Side-chain changes in a minibinder designed against a barstar domain protein

The target is a barstar (barnase inhibitor) domain-containing protein from Cystobacterineae, possibly one domain of it: MSTPSTSFRFVDPGRFQLENSHLGRVPAGVVGKAQLMQSLSEALRFPDYFGRNWDALSECLRDLSWLPPGRVVLVHDALPELPSKDLHTYVEVLDAAVKDWKPGESYELVVVFAESDRGSVLEHLRA

The starting design is a 72-residue helical minibinder: DIEYIVKILEKIIEKFKKGKGNISDKKEFLKYWDFFKKYGRKELRFKNYEKYSTITKYGLLLSNIEDFLLLQ

Co-folded model of the target and the binder:
């Protein structure tokens, strides 16, 4: 893709409704990479073999086999507070994983951010 | 070809399932795992999701397991 676009959804608080097989939530107040990895593991029920690094996250998001087949939704109550490099890597990993799932597969990944975070998310995806 | 790589990965997985995998097996697995991720994993996921997920599980497990644990 030559255009800097994303498959993320941006919603107002309290207006999110999307049919799903699993919904996971990253809460507000996450600070740092280690807390983020823990929050993601809890939100999406990552298996014990998740190594809590970007490559492991990328692979888990492209597998999802421990969750019911269907639409898996990851909702961010607020953007995690990360160094700019880590936030760039995080949103890039999420965007690539969302785009990796094709029609006809057993899973679809949907990533949701707050509308108020749209500017920051897009800025870091482009960095 | 991708089918050849998958056969190698599955053979090594069977050794680990039997408790007989060693450090050399881990290194060989991870070498072919890197190629698989780059060149064929999505095709296998579409055709045989269960096999794809099993290979991915062992890729992640072996990436994180420390060599001294394999010597046990």
């Amino acid at each position: 893709m030559s255009t800097p676009s994303t498959s993320f959804r941006f919603v107002d608080p309290g207006r999110f409704q999307l049919e799903n097989s699993h919904l996971g939530r990253v809460p507000a107040g996450v600070v740092g990479k280690a807390q983020l990895m823990q929050s993601l593991s809890e939100a999406l029920r990552f298996p014990d073999y998740f190594g809590r690094n970007w490559d492991a996250l990328s692979e888990c998001l492209r597998d999802l086999s421990w969750l019911p087949p269907g639409r898996v939704v990851l909702v961010h109550d607020a953007l995690p507070e990360l160094p700019s490099k880590d936030l760039h890597t995080y949103v890039e990993v999420l965007d690539a994983a969302v785009k990796d799932w094709k029609p006809g597969e057993s899973y679809e990944l949907v990533v949701v951010f707050a509308e108020s975070d749209r500017g920051s998310v897009l800025e870091h995806l482009r960095a | 070809d991708i089918e050849y790589i998958v056969k190698i990965l599955e053979k090594i997985i069977e050794k680990f399932k039997k408790g007989k995998g060693n450090i050399s097996d881990k290194k060989e697995f991870l070498k072919y795992w890197d190629f698989f991720k780059k060149y064929g994993r999505k095709e296998l996921r579409f055709k045989n999701y269960e096999k794809y997920s099993t290979i991915t599980k062992y890729g992640l497990l072996l990436s994180n397991i420390e060599d001294f644990l394999l010597l046990q």

The site on the target includes helical residues Ala56, Glu59, Cys60, Arg62, Asp63 and Asp100. Around them lie Tyr49 in one loop, Trp101 to Glu105 in another, and Tyr107 on a strand. The binder meets this largely acidic surface mainly through its third and fourth helices. All structures and outcomes here are computed predictions, with no experiment to confirm them.

Each mutant is made from the current lead, initially the starting design, and compared with it. Changes always refer to the binder.

The mutant p.Lys57Ile scores far below the starting design. In the binder's fourth helix, Lys57 lies against target Tyr49, whereas with isoleucine the complex cannot be modelled reliably. A long, flexible lysine can lay its methylene groups along an aromatic ring, which a shorter, β-branched residue may be unable to do.

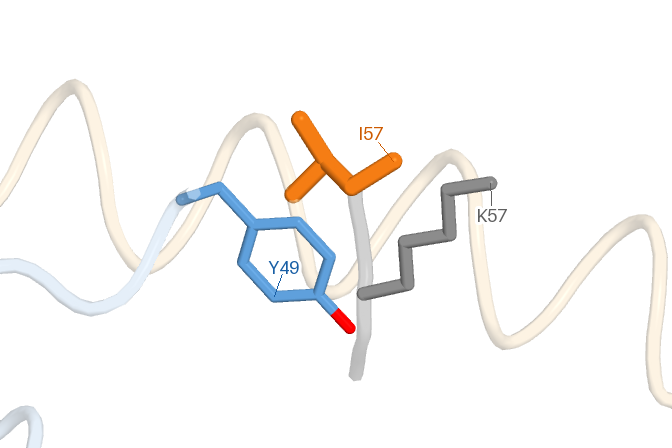
The change p.Lys57Ile near target Tyr49, with the old side chain gray, the new one orange and target residues blue, as in all close-ups. Throughout, dashed lines are the polar contacts of just the one model drawn; the text follows the consensus of the predictions, so the two can differ.

Also in the fourth helix, p.Tyr52Val is predicted to weaken binding. Binder Tyr52 forms a hydrogen bond with the backbone of target Arg62, while valine keeps no consistent contact. Valine has neither the reach nor the hydroxyl group of tyrosine, which probably explains the loss.

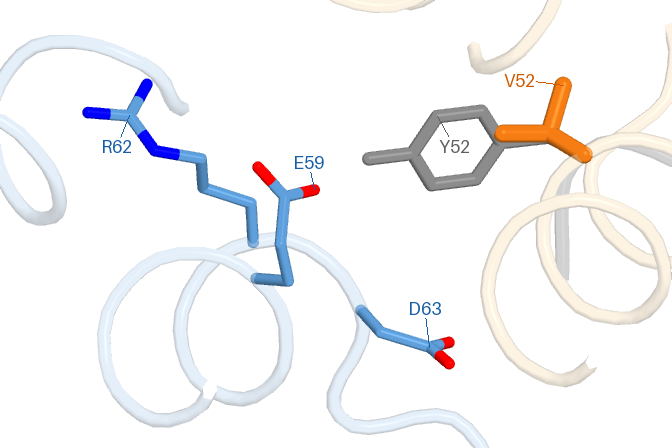
Binder p.Tyr52Val with target Glu59, Arg62 and Asp63.

With p.Leu60Phe, the design scores far below the current lead. Leu60, on the binder's fourth helix, nestles among target Tyr49, Ala56 and Glu59, and the phenylalanine mutant yields no dependable binding arrangement. The space seems to accommodate leucine but not a larger, rigid ring.

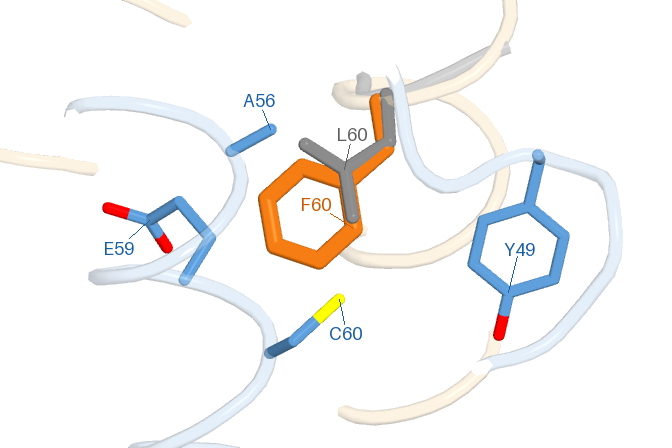
Binder p.Leu60Phe, laid onto the earlier design's pose, with target Tyr49, Ala56, Glu59 and Cys60.

The change p.Trp33Tyr scores below the current lead. From the binder's second helix, Trp33 rests against target Glu59, and tyrosine exchanges this packing for a hydrogen bond to the same residue. The broad indole surface may be worth more than a polar bond that must compete with water.

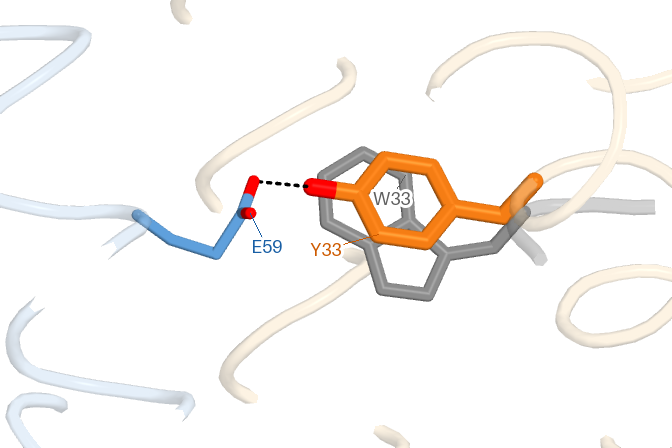
Binder p.Trp33Tyr with target Glu59.

The mutant p.Tyr49Lys is predicted to strengthen binding and becomes the current lead. The binder's own Tyr49, in the fourth helix, hydrogen-bonds to the side chain of target Asp63 and the backbones of Asp63 and Ser65, and touches Ser65, Trp101 and Tyr107. Lysine gives up Ser65, but keeps the Asp63 backbone bond and the packing against both aromatic residues, and forms a salt bridge with Asp63. The likely advantage is that its aliphatic stem suits the rings while its charged tip complements the aspartate.

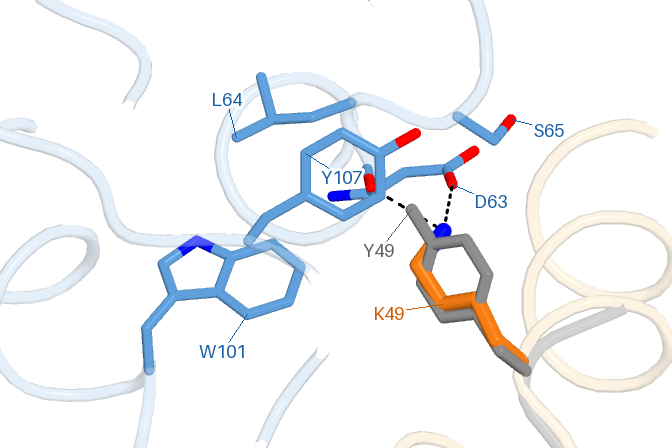
Binder p.Tyr49Lys with target Asp63, Leu64, Ser65, Trp101 and Tyr107.

Together, p.Ser63Lys and p.Leu70Ala score above the current lead, and both are carried forward. Neither of these fourth-helix positions makes a stable target contact before or after. Elsewhere, two contacts seen in the starting design return: binder Phe46 meets target Glu105, and binder Asn64 hydrogen-bonds to the backbone of target Tyr49. The effect is presumably indirect, perhaps through helix positioning or added positive charge, and cannot be assigned to either change.

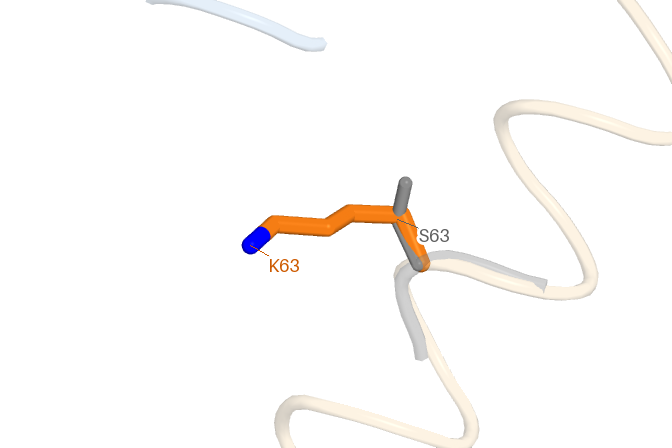
Binder p.Ser63Lys, with no target residue close enough to be drawn.

A large weakening of binding is predicted for p.Lys42Val. In the binder's third helix, Lys42 lies against target Asp100 and forms a salt bridge with it, although it also approaches the like charge of target Lys102. Valine only touches Lys102. The attraction to Asp100, with its accompanying packing, appears to outweigh any repulsion.

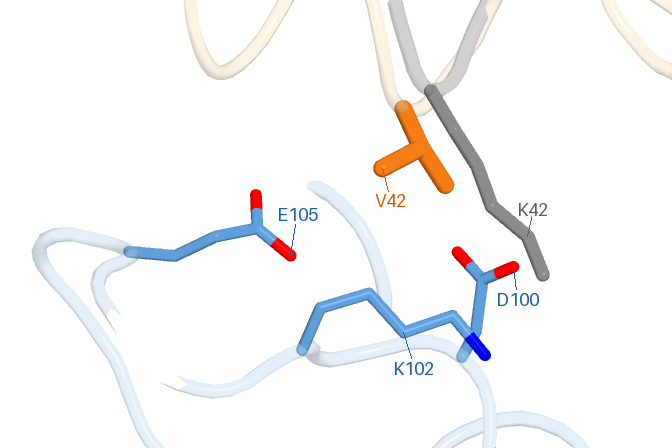
Binder p.Lys42Val with target Asp100, Lys102 and Glu105.

The mutant p.Ile8Val scores about level with the current lead and is not carried forward. Position 8 belongs to the binder's first helix, and neither residue there engages the target. Removing one methylene group away from the interface seems to matter little.

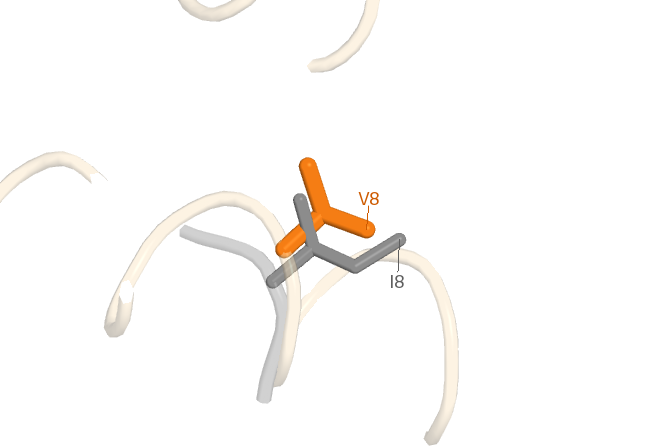
Binder p.Ile8Val, with no target residue near enough to be shown.

For p.Lys57Tyr, the prediction is weaker binding. Like the lysine, the new tyrosine lies against target Tyr49. Binder Thr56 gains contact with target Asp63, but binder Leu61 loses its contact with target Tyr49, suggesting that the ring disturbs the seating of the fourth helix. Both replacements at position 57 are less flexible than lysine and lack its charge, and either difference could contribute.

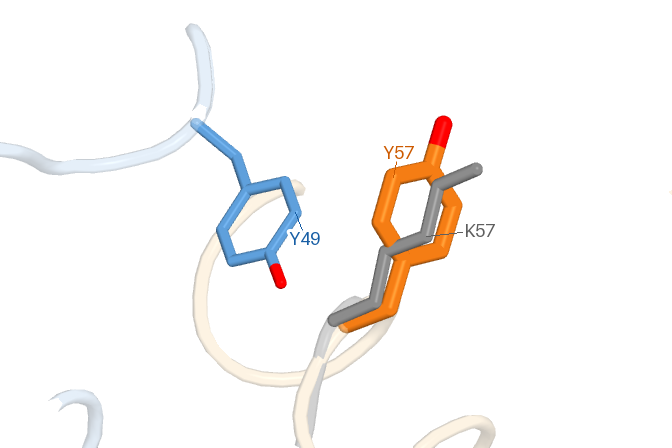
Binder p.Lys57Tyr with target Tyr49.

The double mutant p.Lys37Arg with p.Leu60Met scores below the current lead. Lys37, in the binder's second helix, only grazes target Glu59, whereas arginine lies against it and forms salt bridges with both Glu59 and Asp55. Methionine retains the leucine's contacts with target Tyr49, Ala56 and Glu59 and adds Cys60. These gains do not explain the outcome. Immobilizing two long side chains may be costly, but their effects are not separated.

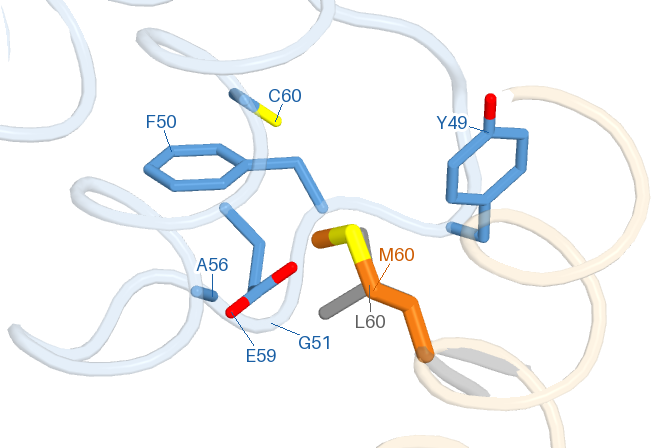
Binder p.Leu60Met with target Tyr49, Phe50, Gly51, Ala56, Glu59 and Cys60.

Combining p.Phe16Tyr with p.Asn64Asp is predicted to weaken binding. Position 16, in the binder's first helix, has no lasting target contact with either ring. Binder Asn64 loses its hydrogen bond to the backbone of target Tyr49, and the aspartate merely brushes Tyr49, Phe50 and Gly51. A carboxylate cannot donate a hydrogen bond as an amide can, which offers a plausible cause, although an effect of position 16 on the fold is not excluded.

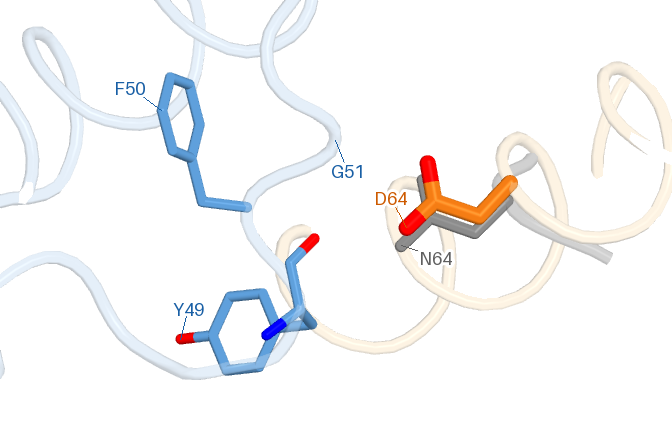
Binder p.Asn64Asp with target Tyr49, Phe50 and Gly51.

When p.Lys42Val accompanies p.Asn64Asp, the mutant scores below the current lead. Valine again trades the salt bridge to target Asp100 for contact with Lys102, and aspartate replaces the backbone hydrogen bond with glancing contacts to target Tyr49, Gly51 and Asn53. Binder Ser53 gains a hydrogen bond to target Ser65. The drop is smaller than for p.Lys42Val alone, though it is unclear whether this new bond is the reason.

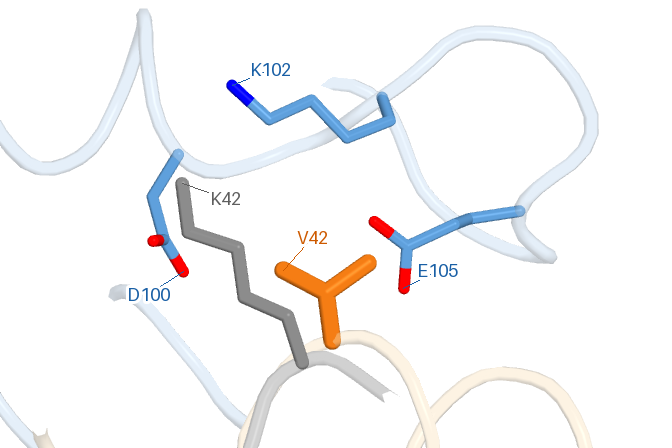
The p.Lys42Val change of this double mutant, with target Asp100, Lys102 and Glu105.

The pair p.Lys37Arg and p.Glu50Lys is predicted to weaken binding. Arginine once more turns a marginal contact with target Glu59 into packing and salt bridges to Glu59 and Asp55. Position 50, in the binder's fourth helix, holds no regular target contact with either charge. The contacts leave the decline unexplained. Arg37 is never tested alone, but its added salt bridges bring no net benefit in either pairing.

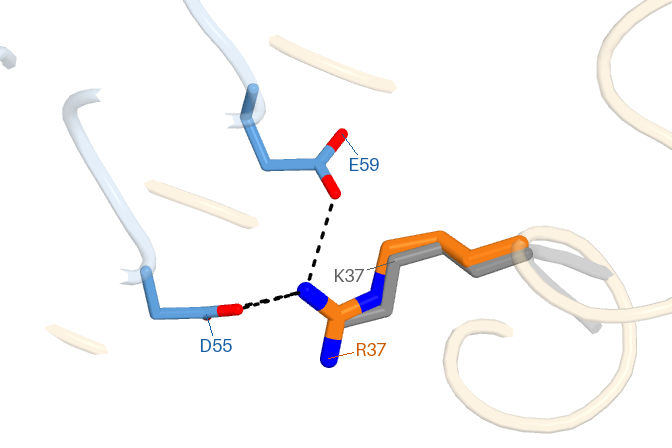
Binder p.Lys37Arg with target Asp55 and Glu59.

The mutant carrying p.Arg41Leu and p.Leu60Arg scores far below the current lead. Arg41, in the binder's third helix, forms a salt bridge with target Glu59 despite the nearby positive charge of target Arg62, while binder Leu60 sits among target Tyr49, Ala56 and Glu59. No reliable complex emerges after the exchange. It removes a charge pair and puts a bulky charged group into a snug, partly nonpolar site, and either could be responsible.

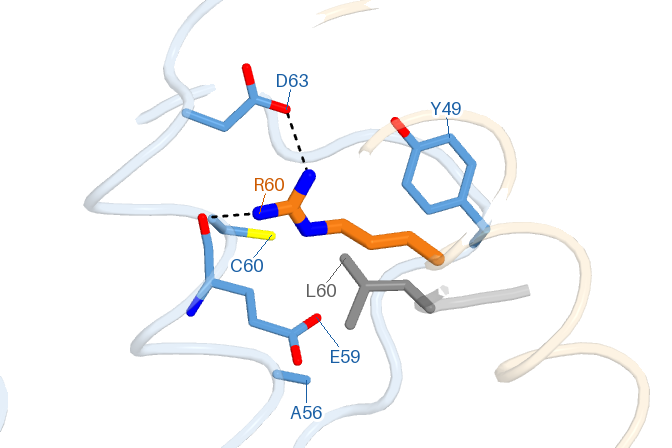
Binder p.Leu60Arg with target Tyr49, Ala56, Glu59, Cys60 and Asp63.

Made on the current lead, p.Leu60Phe is predicted to weaken binding greatly, as it does on the starting design. The leucine's fit against target Tyr49, Ala56 and Glu59 again gives way to an uncertain binding arrangement. The same result in two backgrounds supports a local limit on side-chain size or shape.

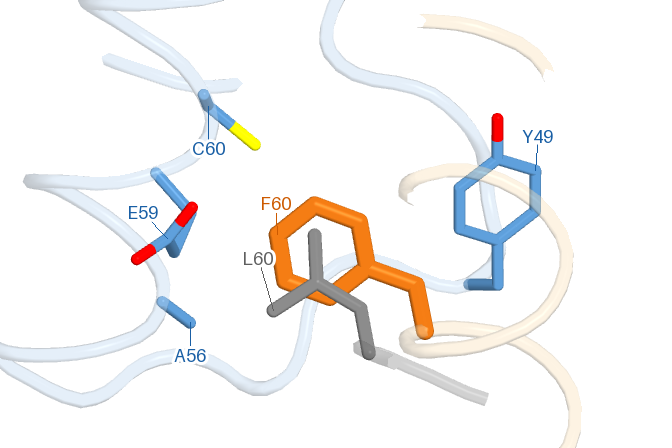
Binder p.Leu60Phe with target Tyr49, Ala56, Glu59 and Cys60.

With p.Arg45Lys and p.Tyr52Ala together, the design scores far below the current lead. From the binder's third helix, Arg45 hydrogen-bonds to the backbones of target Arg62 and Asp100, forms salt bridges with Asp100 and Glu105, and lies against Trp101. Binder Tyr52 bonds to the Arg62 backbone and touches target Asp63. The mutant cannot be placed on the target with confidence. Lysine keeps the charge but lacks the flat guanidinium group and its several donor sites, while alanine removes the ring and hydroxyl. Since p.Tyr52Val is unfavorable by itself, the loss cannot be attributed to position 45 alone.

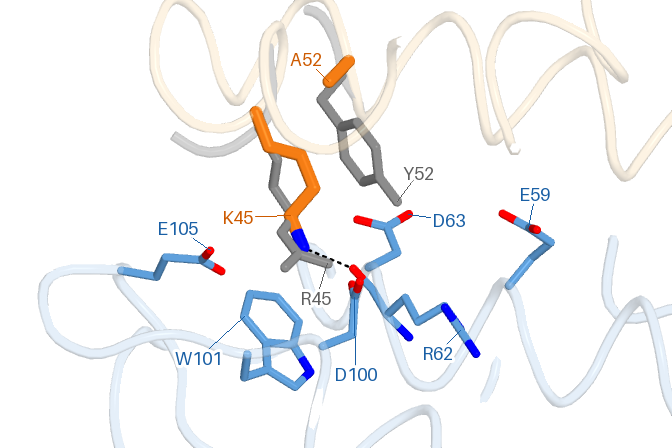
Binder p.Arg45Lys and p.Tyr52Ala with target Glu59, Arg62, Asp63, Asp100, Trp101 and Glu105.

The change p.Leu61Ala is predicted to weaken binding sharply. Leu61, in the binder's fourth helix, joins Lys57 and Leu60 around target Tyr49, and with alanine the model settles on no trustworthy complex. A methyl group is probably too small to cover the ring, though the leucine may also support the binder's own fold.

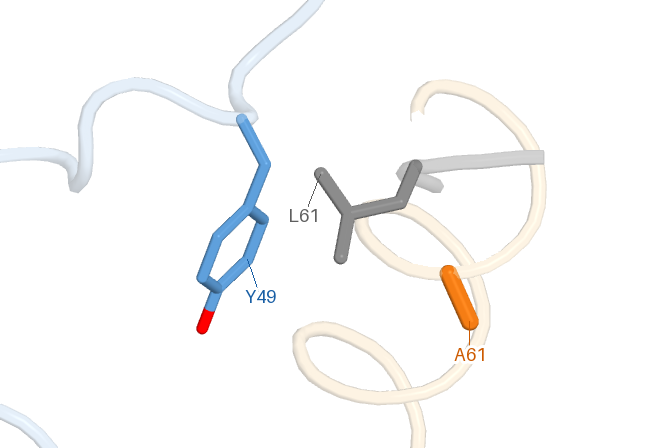
Binder p.Leu61Ala, laid onto the earlier design's pose, with target Tyr49.

The combination of p.Ser24Glu and p.Lys42Val scores below the current lead. Position 24, in the binder's second helix, has no persistent target contact as serine or glutamate. Valine loses the salt bridge to target Asp100 and only skims Asp100, Lys102 and Glu105, while binder Ser53 again gains a hydrogen bond to target Ser65. Every mutant containing Val42 scores below the lead, consistent with a need for the lysine's charge and reach.

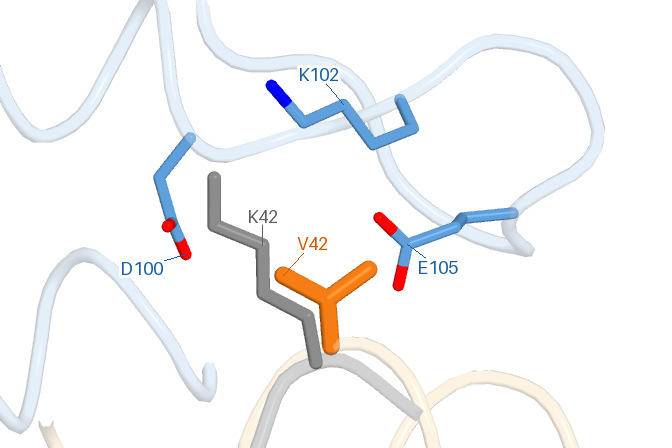
Binder p.Lys42Val, from the mutant also carrying p.Ser24Glu, with target Asp100, Lys102 and Glu105.

The best design overall carries p.Tyr49Lys, p.Ser63Lys and p.Leu70Ala. It scores far above the starting design, and its interface is predicted with confidence.

Its sequence is: DIEYIVKILEKIIEKFKKGKGNISDKKEFLKYWDFFKKYGRKELRFKNKEKYSTITKYGLLLKNIEDFLALQ

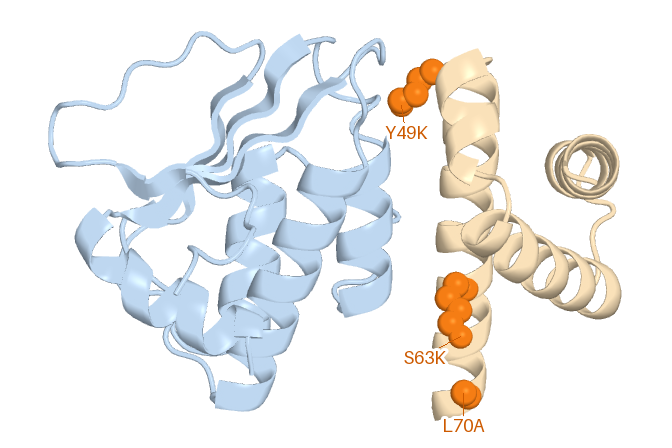
The whole final complex, with the target pale blue, the binder pale orange and side chains that differ from the start as orange spheres.

Against this target, the predictions favor long, positively charged side chains that meet particular carboxylates. Binder Lys49 pairs with target Asp63 while lying against Trp101 and Tyr107, and binder Lys42 pairs with target Asp100. Binder Arg45 links target Asp100 and Glu105, and binder Arg41 meets target Glu59, although both arginines are tested only in double mutants.

The predictions also favor close packing around target Tyr49, supplied by a flexible lysine at binder position 57 and leucines at 60 and 61, with the amide of binder Asn64 bonding to the target backbone. Large aromatic residues are preferred at two other binder positions: Trp33 against target Glu59, and Tyr52 reaching the backbone of target Arg62. Binder Phe46 and Ser53, neither of which is varied, complete the interface at target Gly104 and Glu105 and at Asp63, respectively.

The modelled outcomes argue against a bulky ring at binder position 60, isoleucine or tyrosine at 57, and short side chains at 42, 52 or 61. With less certainty, they also disfavor a carboxylate at 64. Extra salt bridges from position 37 bring no predicted gain in the combinations tried, so what this surface appears to favor is well-placed charge combined with a close fit.